Side-chain swaps in a minibinder against a DUF6393 family protein

This site on a DUF6393 family protein poses a mixed chemical problem. Its strands present nonpolar side chains among charged and polar ones, with a phenylalanine on a nearby loop. A binder has to cover greasy surface without leaving polar groups stranded away from water.

The target sequence is: MRYLVVALIVMGSGFQHVLATDLSAMLDEVHSSRKPVGFEQVDVSDVVARYFPLNTRKAVIVQAFTLSETSKIIEDTPDTLVVRDKRGQAILEPDASSVVMIFTFNKNSTLGQVHAVRLKSQ

The starting binder, with 64 residues and two helices, is: SLLKRIIERISDRLWIIIAKYSQYKKNNGDDDDEDDTNNPLGVSKRQVHMMLKMMFLLKYLHDQ

Structure prediction before any mutation:
Amino acid sequence: MRYLVVALIVMGSGFQHVLATDLSAMLDEVHSSRKPVGFEQVDVSDVVARYFPLNTRKAVIVQAFTLSETSKIIEDTPDTLVVRDKRGQAILEPDASSVVMIFTFNKNSTLGQVHAVRLKSQ
Amino acid sequence: SLLKRIIERISDRLWIIIAKYSQYKKNNGDDDDEDDTNNPLGVSKRQVHMMLKMMFLLKYLHDQ
């Protein structure tokens, strides 16, 4: 029947293209969010969720961040992937910041939840 | 170089704790209770703020 097959084809094609070319745009967008004040944690989960829709396979997400030179995977377990992306240096740029992204996976290794926060880079 | 790797590991663990605390607060509803230490992470808002201050010091040591 039609709906599931058509949705998978469209999402698969757009997903592969978006992931290969759009990670840098996602990172630019999260680092352009509202600047944290002091030790504030600014929620940027909605931005990250637009680039990594629910049910994205964990391996795809890991591969995407492996290609990023500014990102570091700081936790990788069967149910959790934590990635930190750092922009700028605090001495040279007063707006230097880090974004920490938590991807939580279902038992079948598909994305179940995204949480991401922007913090002042220390 | 060994010292820098140790500092990076500590910093990574602090980043994880801070982000997971933020995730916990979002998932369990926002409140202003600074003494809510019965969360699964076992950390309070004050402890998270202290961890952020420690990350500043760790960044300084890493840059030496």
């Amino acid at each position: 029947m039609r709906y599931l097959v058509v949705a998978l084809i469209v999402m698969g094609s757009g997903f592969q293209h978006v992931l290969a070319t759009d990670l840098s745009a996602m990172l630019d967008e999260v680092h352009s969010s509202r600047k944290p004040v002091g030790f504030e944690q600014v929620d940027v989960s909605d931005v990250v969720a637009r680039y990594f829709p629910l049910n994205t396979r964990k391996a795809v997400i890991v591969q995407a961040f492996t290609l990023s030179e500014t990102s570091k995977i700081i936790e990788d377990t069967p149910d959790t992937l934590v990635v930190r992306d750092k922009r700028g240096q605090a001495i040279l740029e007063p707006d230097a910041s880090s974004v920490v992204m938590i991807f939580t996976f279902n038992k079948n290794s598909t994305l179940g939840q995204v949480h991401a926060v922007r913090l002042k880079s220390q | 170089s060994l010292l820098k790797r140790i500092i990076e590991r500590i910093s990574d663990r602090l980043w994880i704790i801070i982000a997971k605390y933020s995730q916990y607060k979002k998932n369990n509803g926002d409140d202003d209770d600074e003494d809510d230490t019965n969360n699964p992470l076992g950390v309070s808002k004050r402890q998270v703020h202290m961890m952020l201050k420690m990350m500043f010091l760790l960044k300084y040591l890493h840059d030496q």

Every structure and outcome here is a computed prediction, untested by experiment. Each mutant is made from and compared with the reference, the best design so far, and swaps always name binder residues.

Does K20N with N27S loosen the binder's hold? In the first helix, Lys20 forms a salt bridge with the target's Glu75 and rests on its Ile102, while Asn27 hydrogen-bonds to target Gln113. Yes, the predicted hold is much weaker, and the reference stays. No reliable pose emerges. Losing the salt bridge is a plausible cause, though the swaps are not tested separately.

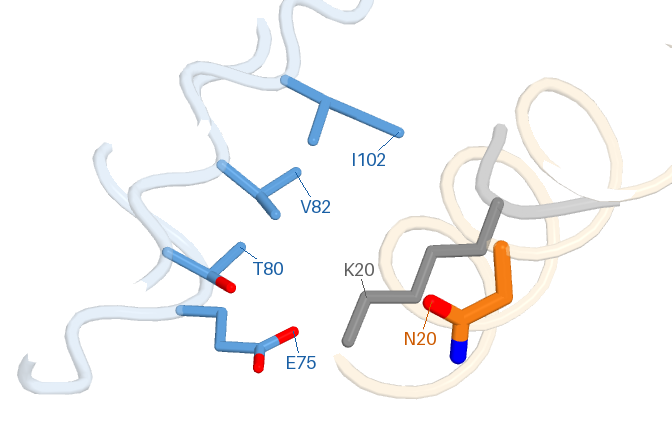
K20N is overlaid on the reference pose near target Glu75 and Ile102, with the old side chain gray, the new one orange and target residues blue. Dashes in these pictures mark polar contacts in a single prediction; some don't hold up in repeat predictions, and the text doesn't count them.

Is I16S harmful or helpful? Binder Ile16 nestles against the target's Ile74, Glu75 and Val82. It is very harmful, the prediction suggests, and is dropped. The binder cannot be placed with confidence, probably because small, polar serine cannot cover this largely nonpolar patch.

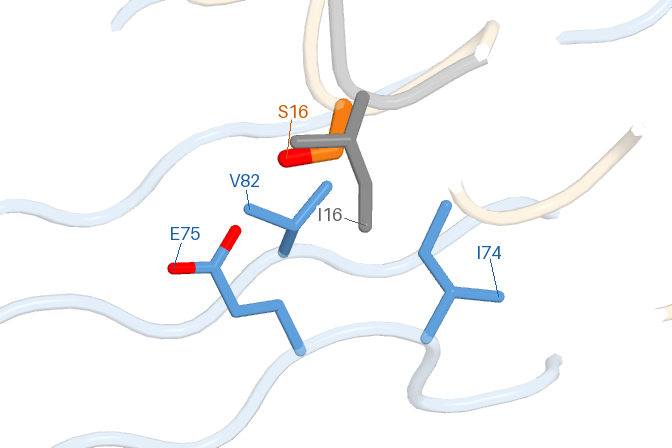
I16S is overlaid on the reference pose beside target Ile74, Glu75 and Val82.

Would you expect M55F with F56Y to help the binder engage? Both original residues sit in the second helix and only graze target Gln122. No, the pair should hinder engagement, so neither is kept. The mutant's placement is uncertain, and such faint original contacts do not explain the loss.

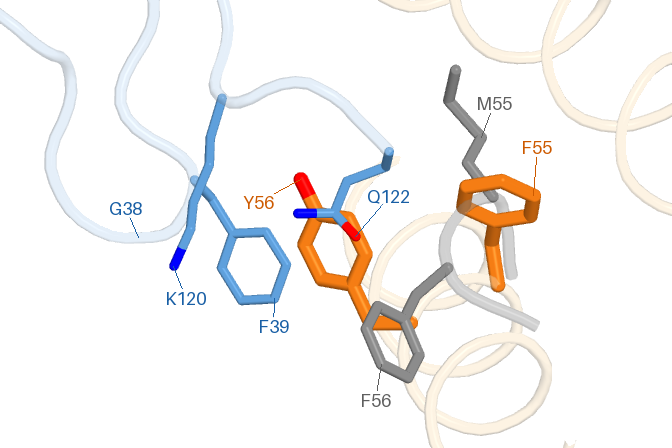
M55F and F56Y are shown with target Phe39, Lys120 and Gln122.

Does S22L with K26N weaken the grip? Binder Ser22 hydrogen-bonds to target His115, while Lys26 leans on that histidine and pairs with target Asp43. Yes, the modelled grip weakens, and the reference stands. There is no dependable pose, but leucine lacks the hydroxyl and asparagine the charge, so either lost polar link could matter.

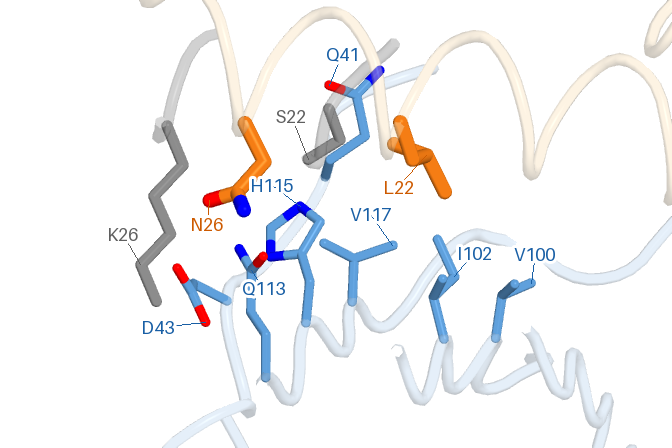
S22L and K26N are shown with target Gln41, Asp43 and His115.

Is I16Y with L52F harmful or helpful? Binder Ile16 covers the patch around target Ile74, and Leu52, in the second helix, lies against target Phe39. The pair is computed to be very harmful and is discarded. No trustworthy pose results. Taken with the serine mutant, this hints that position 16 prefers a medium-sized nonpolar group, although L52F may share the blame.

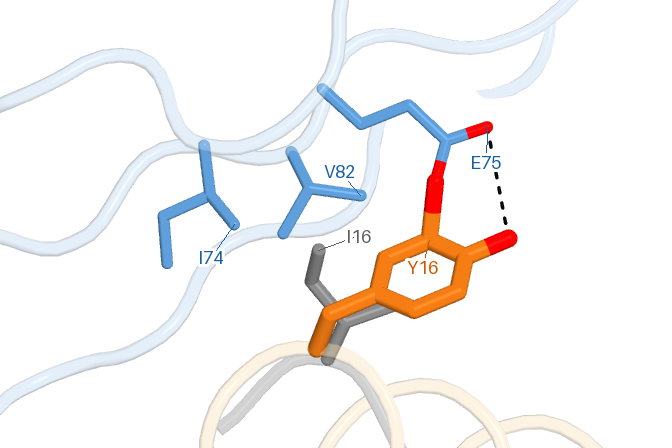
I16Y is shown with target Ile74, Glu75 and Val82.

Should K53L help the binder engage? Binder Lys53 rests against target Phe39. No, predicted engagement seems unaffected, and the reference is unchanged. Leucine only brushes the ring, binder His49 now leans on it, and binder Lys20 loses touch with target Ile102. These small shifts may cancel.

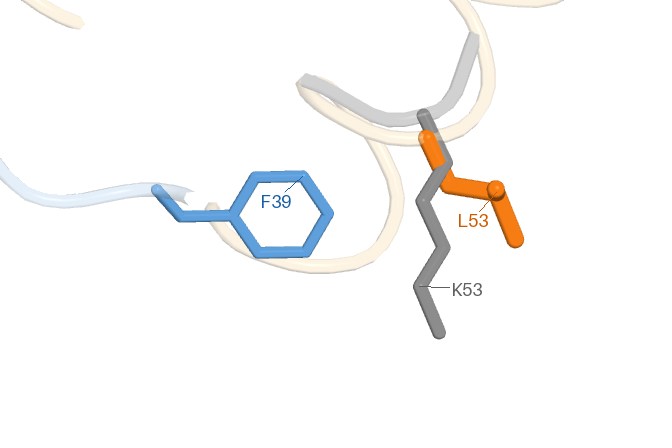
K53L is shown beside target Phe39.

Does K26R with L52S reduce the hold? Binder Lys26 meets the target's Asp43 and His115, and Leu52 meets its Phe39. Yes, the computed hold is reduced, and both swaps are left behind. The pose is unresolved. Arginine keeps the charge but changes its shape, while serine gives up nonpolar surface, and either could be responsible.

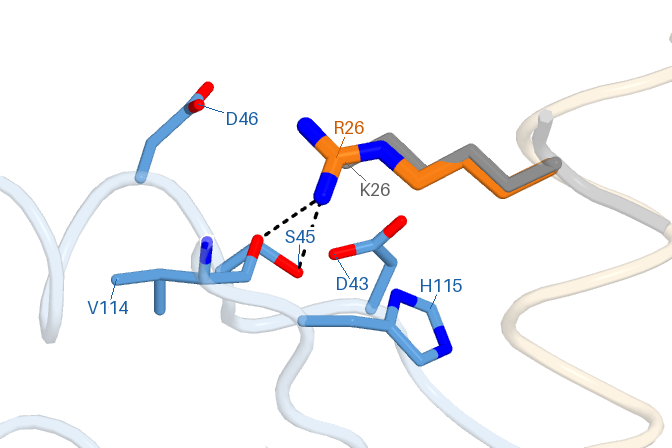
K26R is shown with target Asp43, Asp46 and His115.

Is L52E harmful or helpful? Here only the binder leucine lying against target Phe39 changes. It is harmful, by prediction, and leucine stays. No convincing pose is found, but a negative charge, which is costly to take out of water, may be ill suited to this spot beside an aromatic ring.

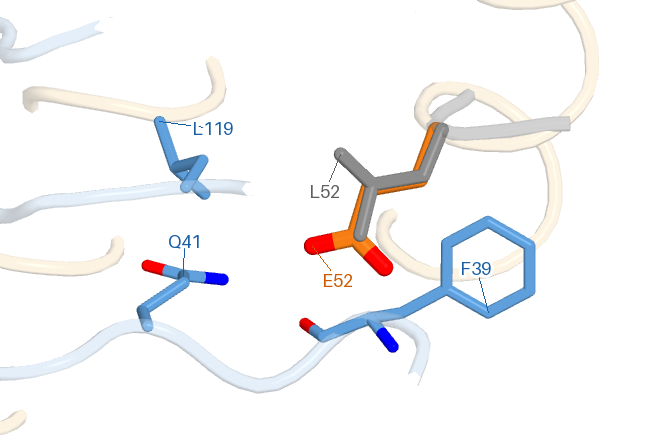
L52E is overlaid on the reference pose near target Phe39, Gln41 and Leu119.

Would you expect K59M to aid engagement? In the second helix, Lys59 touches the target's Gln122 and sits near its like-charged Lys86. No, modelled engagement is about the same, so the swap is not adopted. Methionine keeps the Gln122 contact and removes the charge, while binder Gln23 loses its hydrogen bond to target Thr104. Any relief from repulsion seems small or offset.

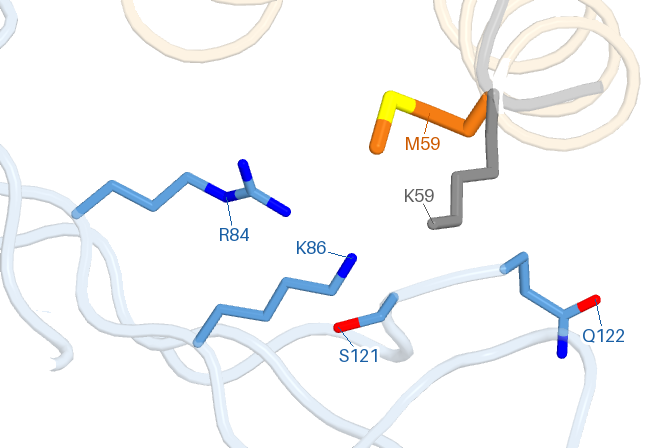
K59M is shown with target Lys86 and Gln122.

Does W15A loosen the hold? In the first helix, Trp15 spreads across the target's Arg84, Ser98, Val100 and Leu119. No, the predicted hold becomes much firmer, and this mutant becomes the reference. Alanine touches just Arg84, but binder Ser11 now hydrogen-bonds to that arginine, Ile18 reaches target Leu119, and His49 meets target Phe39. Binder Gln23 loses its bond to target Thr104. The bulky tryptophan probably keeps the helix from settling onto the strands, a reminder that touching widely is not the same as fitting well.

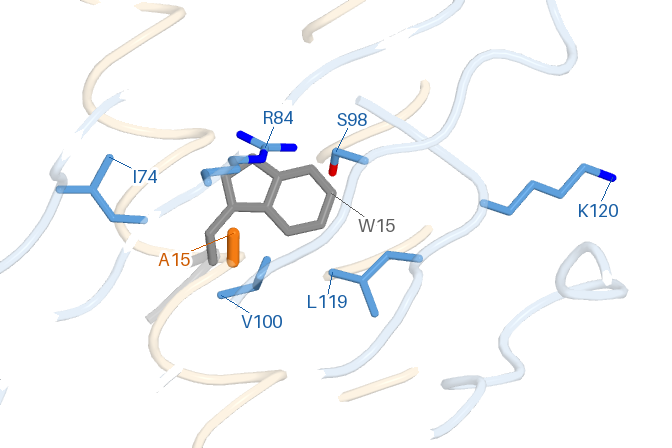
W15A is shown with target Arg84, Ser98, Val100 and Leu119.

Is L52Q with H62L harmful or helpful? Binder Leu52 lies on target Phe39, while His62, farther along the helix, has no lasting target contact. The pair is predicted to help, and both swaps are carried forward. Gln52 still lies against Phe39 and hydrogen-bonds to its backbone and to target Gln41, which binder Ser22 now touches too. Leu62 finds no steady partner. The neutral amide, adding bonds without glutamate's charge, offers a plausible explanation, but neither swap is tested alone.

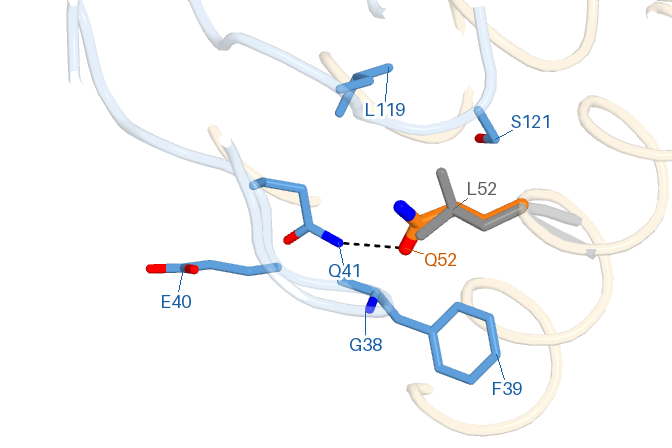
L52Q is shown with target Phe39, Gln41 and Leu119.

Would you expect H49R with L57F to help engagement? In this reference, binder His49 only skims target Phe39, and Leu57, also in the second helix, makes no stable contact. Yes, the pair is expected to help, and both join the reference. Neither new side chain touches the target consistently, so the contacts leave the gain unexplained.

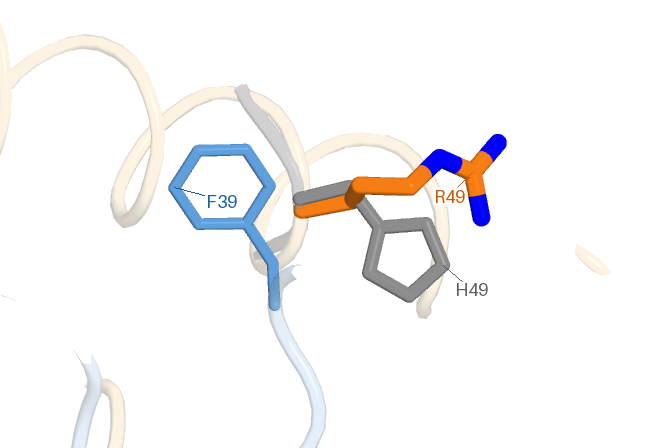
H49R is shown with target Phe39.

Does K53S weaken the grip? Binder Lys53 still leans on target Phe39. No, the computed grip is essentially unaffected, and lysine is retained. Serine hardly reaches the ring, but binder Arg49 settles against it, perhaps compensating.

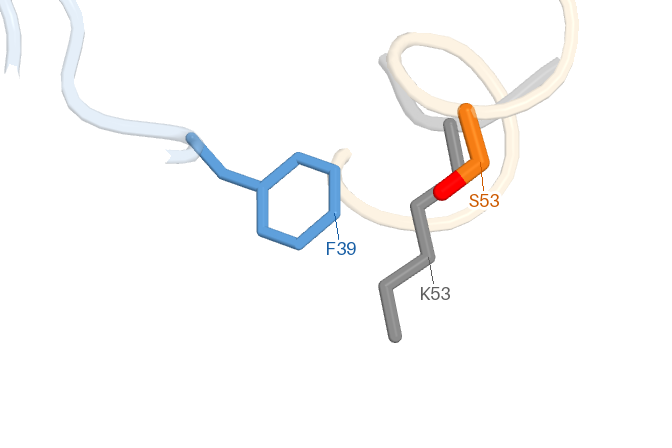
K53S is shown beside target Phe39.

Is K20R with K53L harmful or helpful? Binder Lys20 pairs with the target's Glu75 and touches its Ile102, while Lys53 meets its Phe39. It is neither, in the prediction, so the reference stands. Arg20 keeps the salt bridge without touching Ile102, binder Leu53 and Arg49 both rest on Phe39, and binder Lys26 slips off target His115. The positive charge at position 20 may matter more than its exact shape.

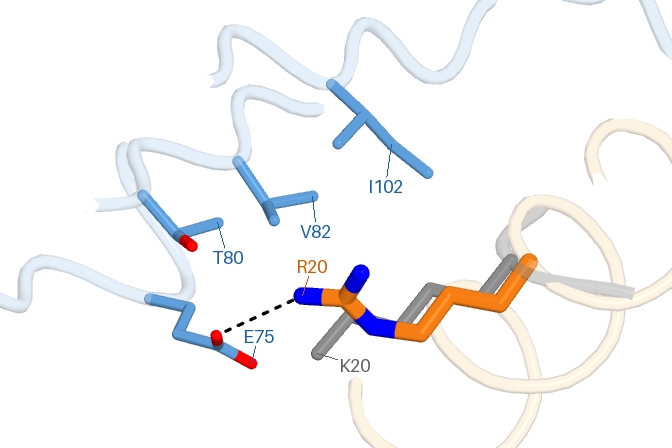
K20R is shown with target Glu75, Val82 and Ile102.

Should F56Y help the binder engage? Binder Phe56 now sits against the target's Phe39, Lys120 and Ser121. No, modelled engagement scarcely changes, and phenylalanine stays. Tyrosine keeps Phe39 and Lys120 but loses Ser121, while binder Asp63 reaches target Ile91. The shared aromatic ring probably does most of the work.

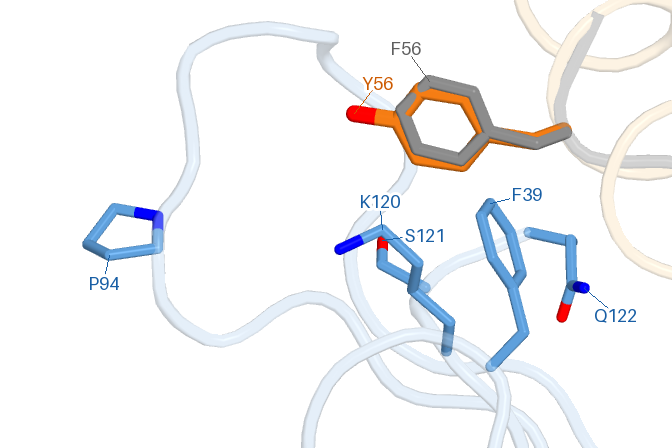
F56Y is shown with target Phe39, Lys120 and Ser121.

Does Q23T with Q52H reduce the hold? Binder Gln23 lies against target His115, with a backbone hydrogen bond between them, and Gln52 touches and hydrogen-bonds to the target's Phe39 and Gln41. Yes, the predicted hold is reduced, and both glutamines stay. Thr23 preserves the His115 contacts, and His52 keeps the hydrogen bonds while trading packing against Gln41 for target Leu119. Such similar contacts do not clearly explain the decline.

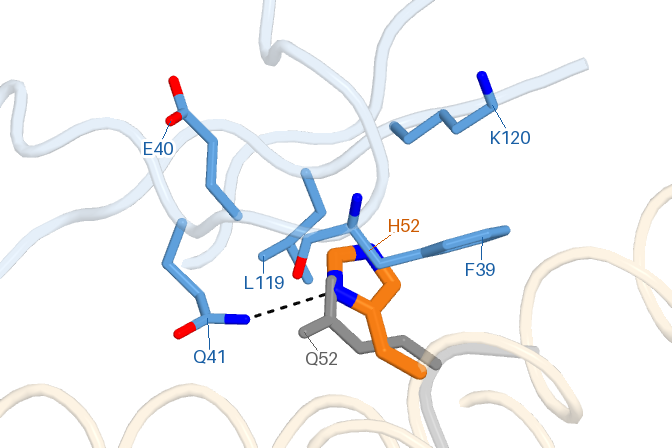
Q52H is shown with target Phe39, Gln41 and Leu119.

The best design overall carries W15A, H49R, L52Q, L57F and H62L, and is predicted to engage far better than the start, with a confidently modelled interface. Its sequence is: SLLKRIIERISDRLAIIIAKYSQYKKNNGDDDDEDDTNNPLGVSKRQVRMMQKMMFFLKYLLDQ

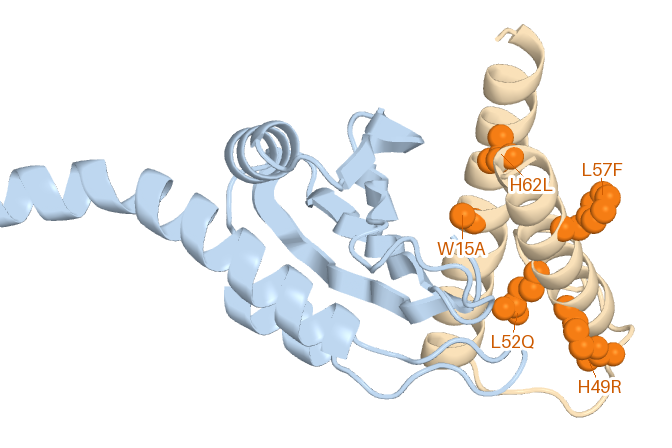
The final complex is shown with the target pale blue, the binder pale orange and side chains that differ from the start as orange spheres.

The predictions favor a first helix that fits closely against the target's strands, with small alanine at binder position 15 and nonpolar Ile16, Ile18 and Ala19 covering the target's Ile74, Leu119, Val100 and Ile102. Around them they favor complementary charges: binder Asp12 for target Lys72 and Arg84, lysine or arginine at 20 for target Glu75, and Lys26 for target Asp43. Binder Ser11 adds a hydrogen bond to target Arg84, as Ser22 and Gln23 do to target His115.

On the second helix, they favor neutral glutamine at 52 and an aromatic ring at 56 beside target Phe39, while positions 53 and 59 tolerate the swaps tried. They argue against tryptophan at 15, serine at 16 and glutamate at 52. Less certainly, since the evidence comes from paired swaps, they also disfavor a bulky ring at 16 and giving up the polar links at 20, 22 and 26.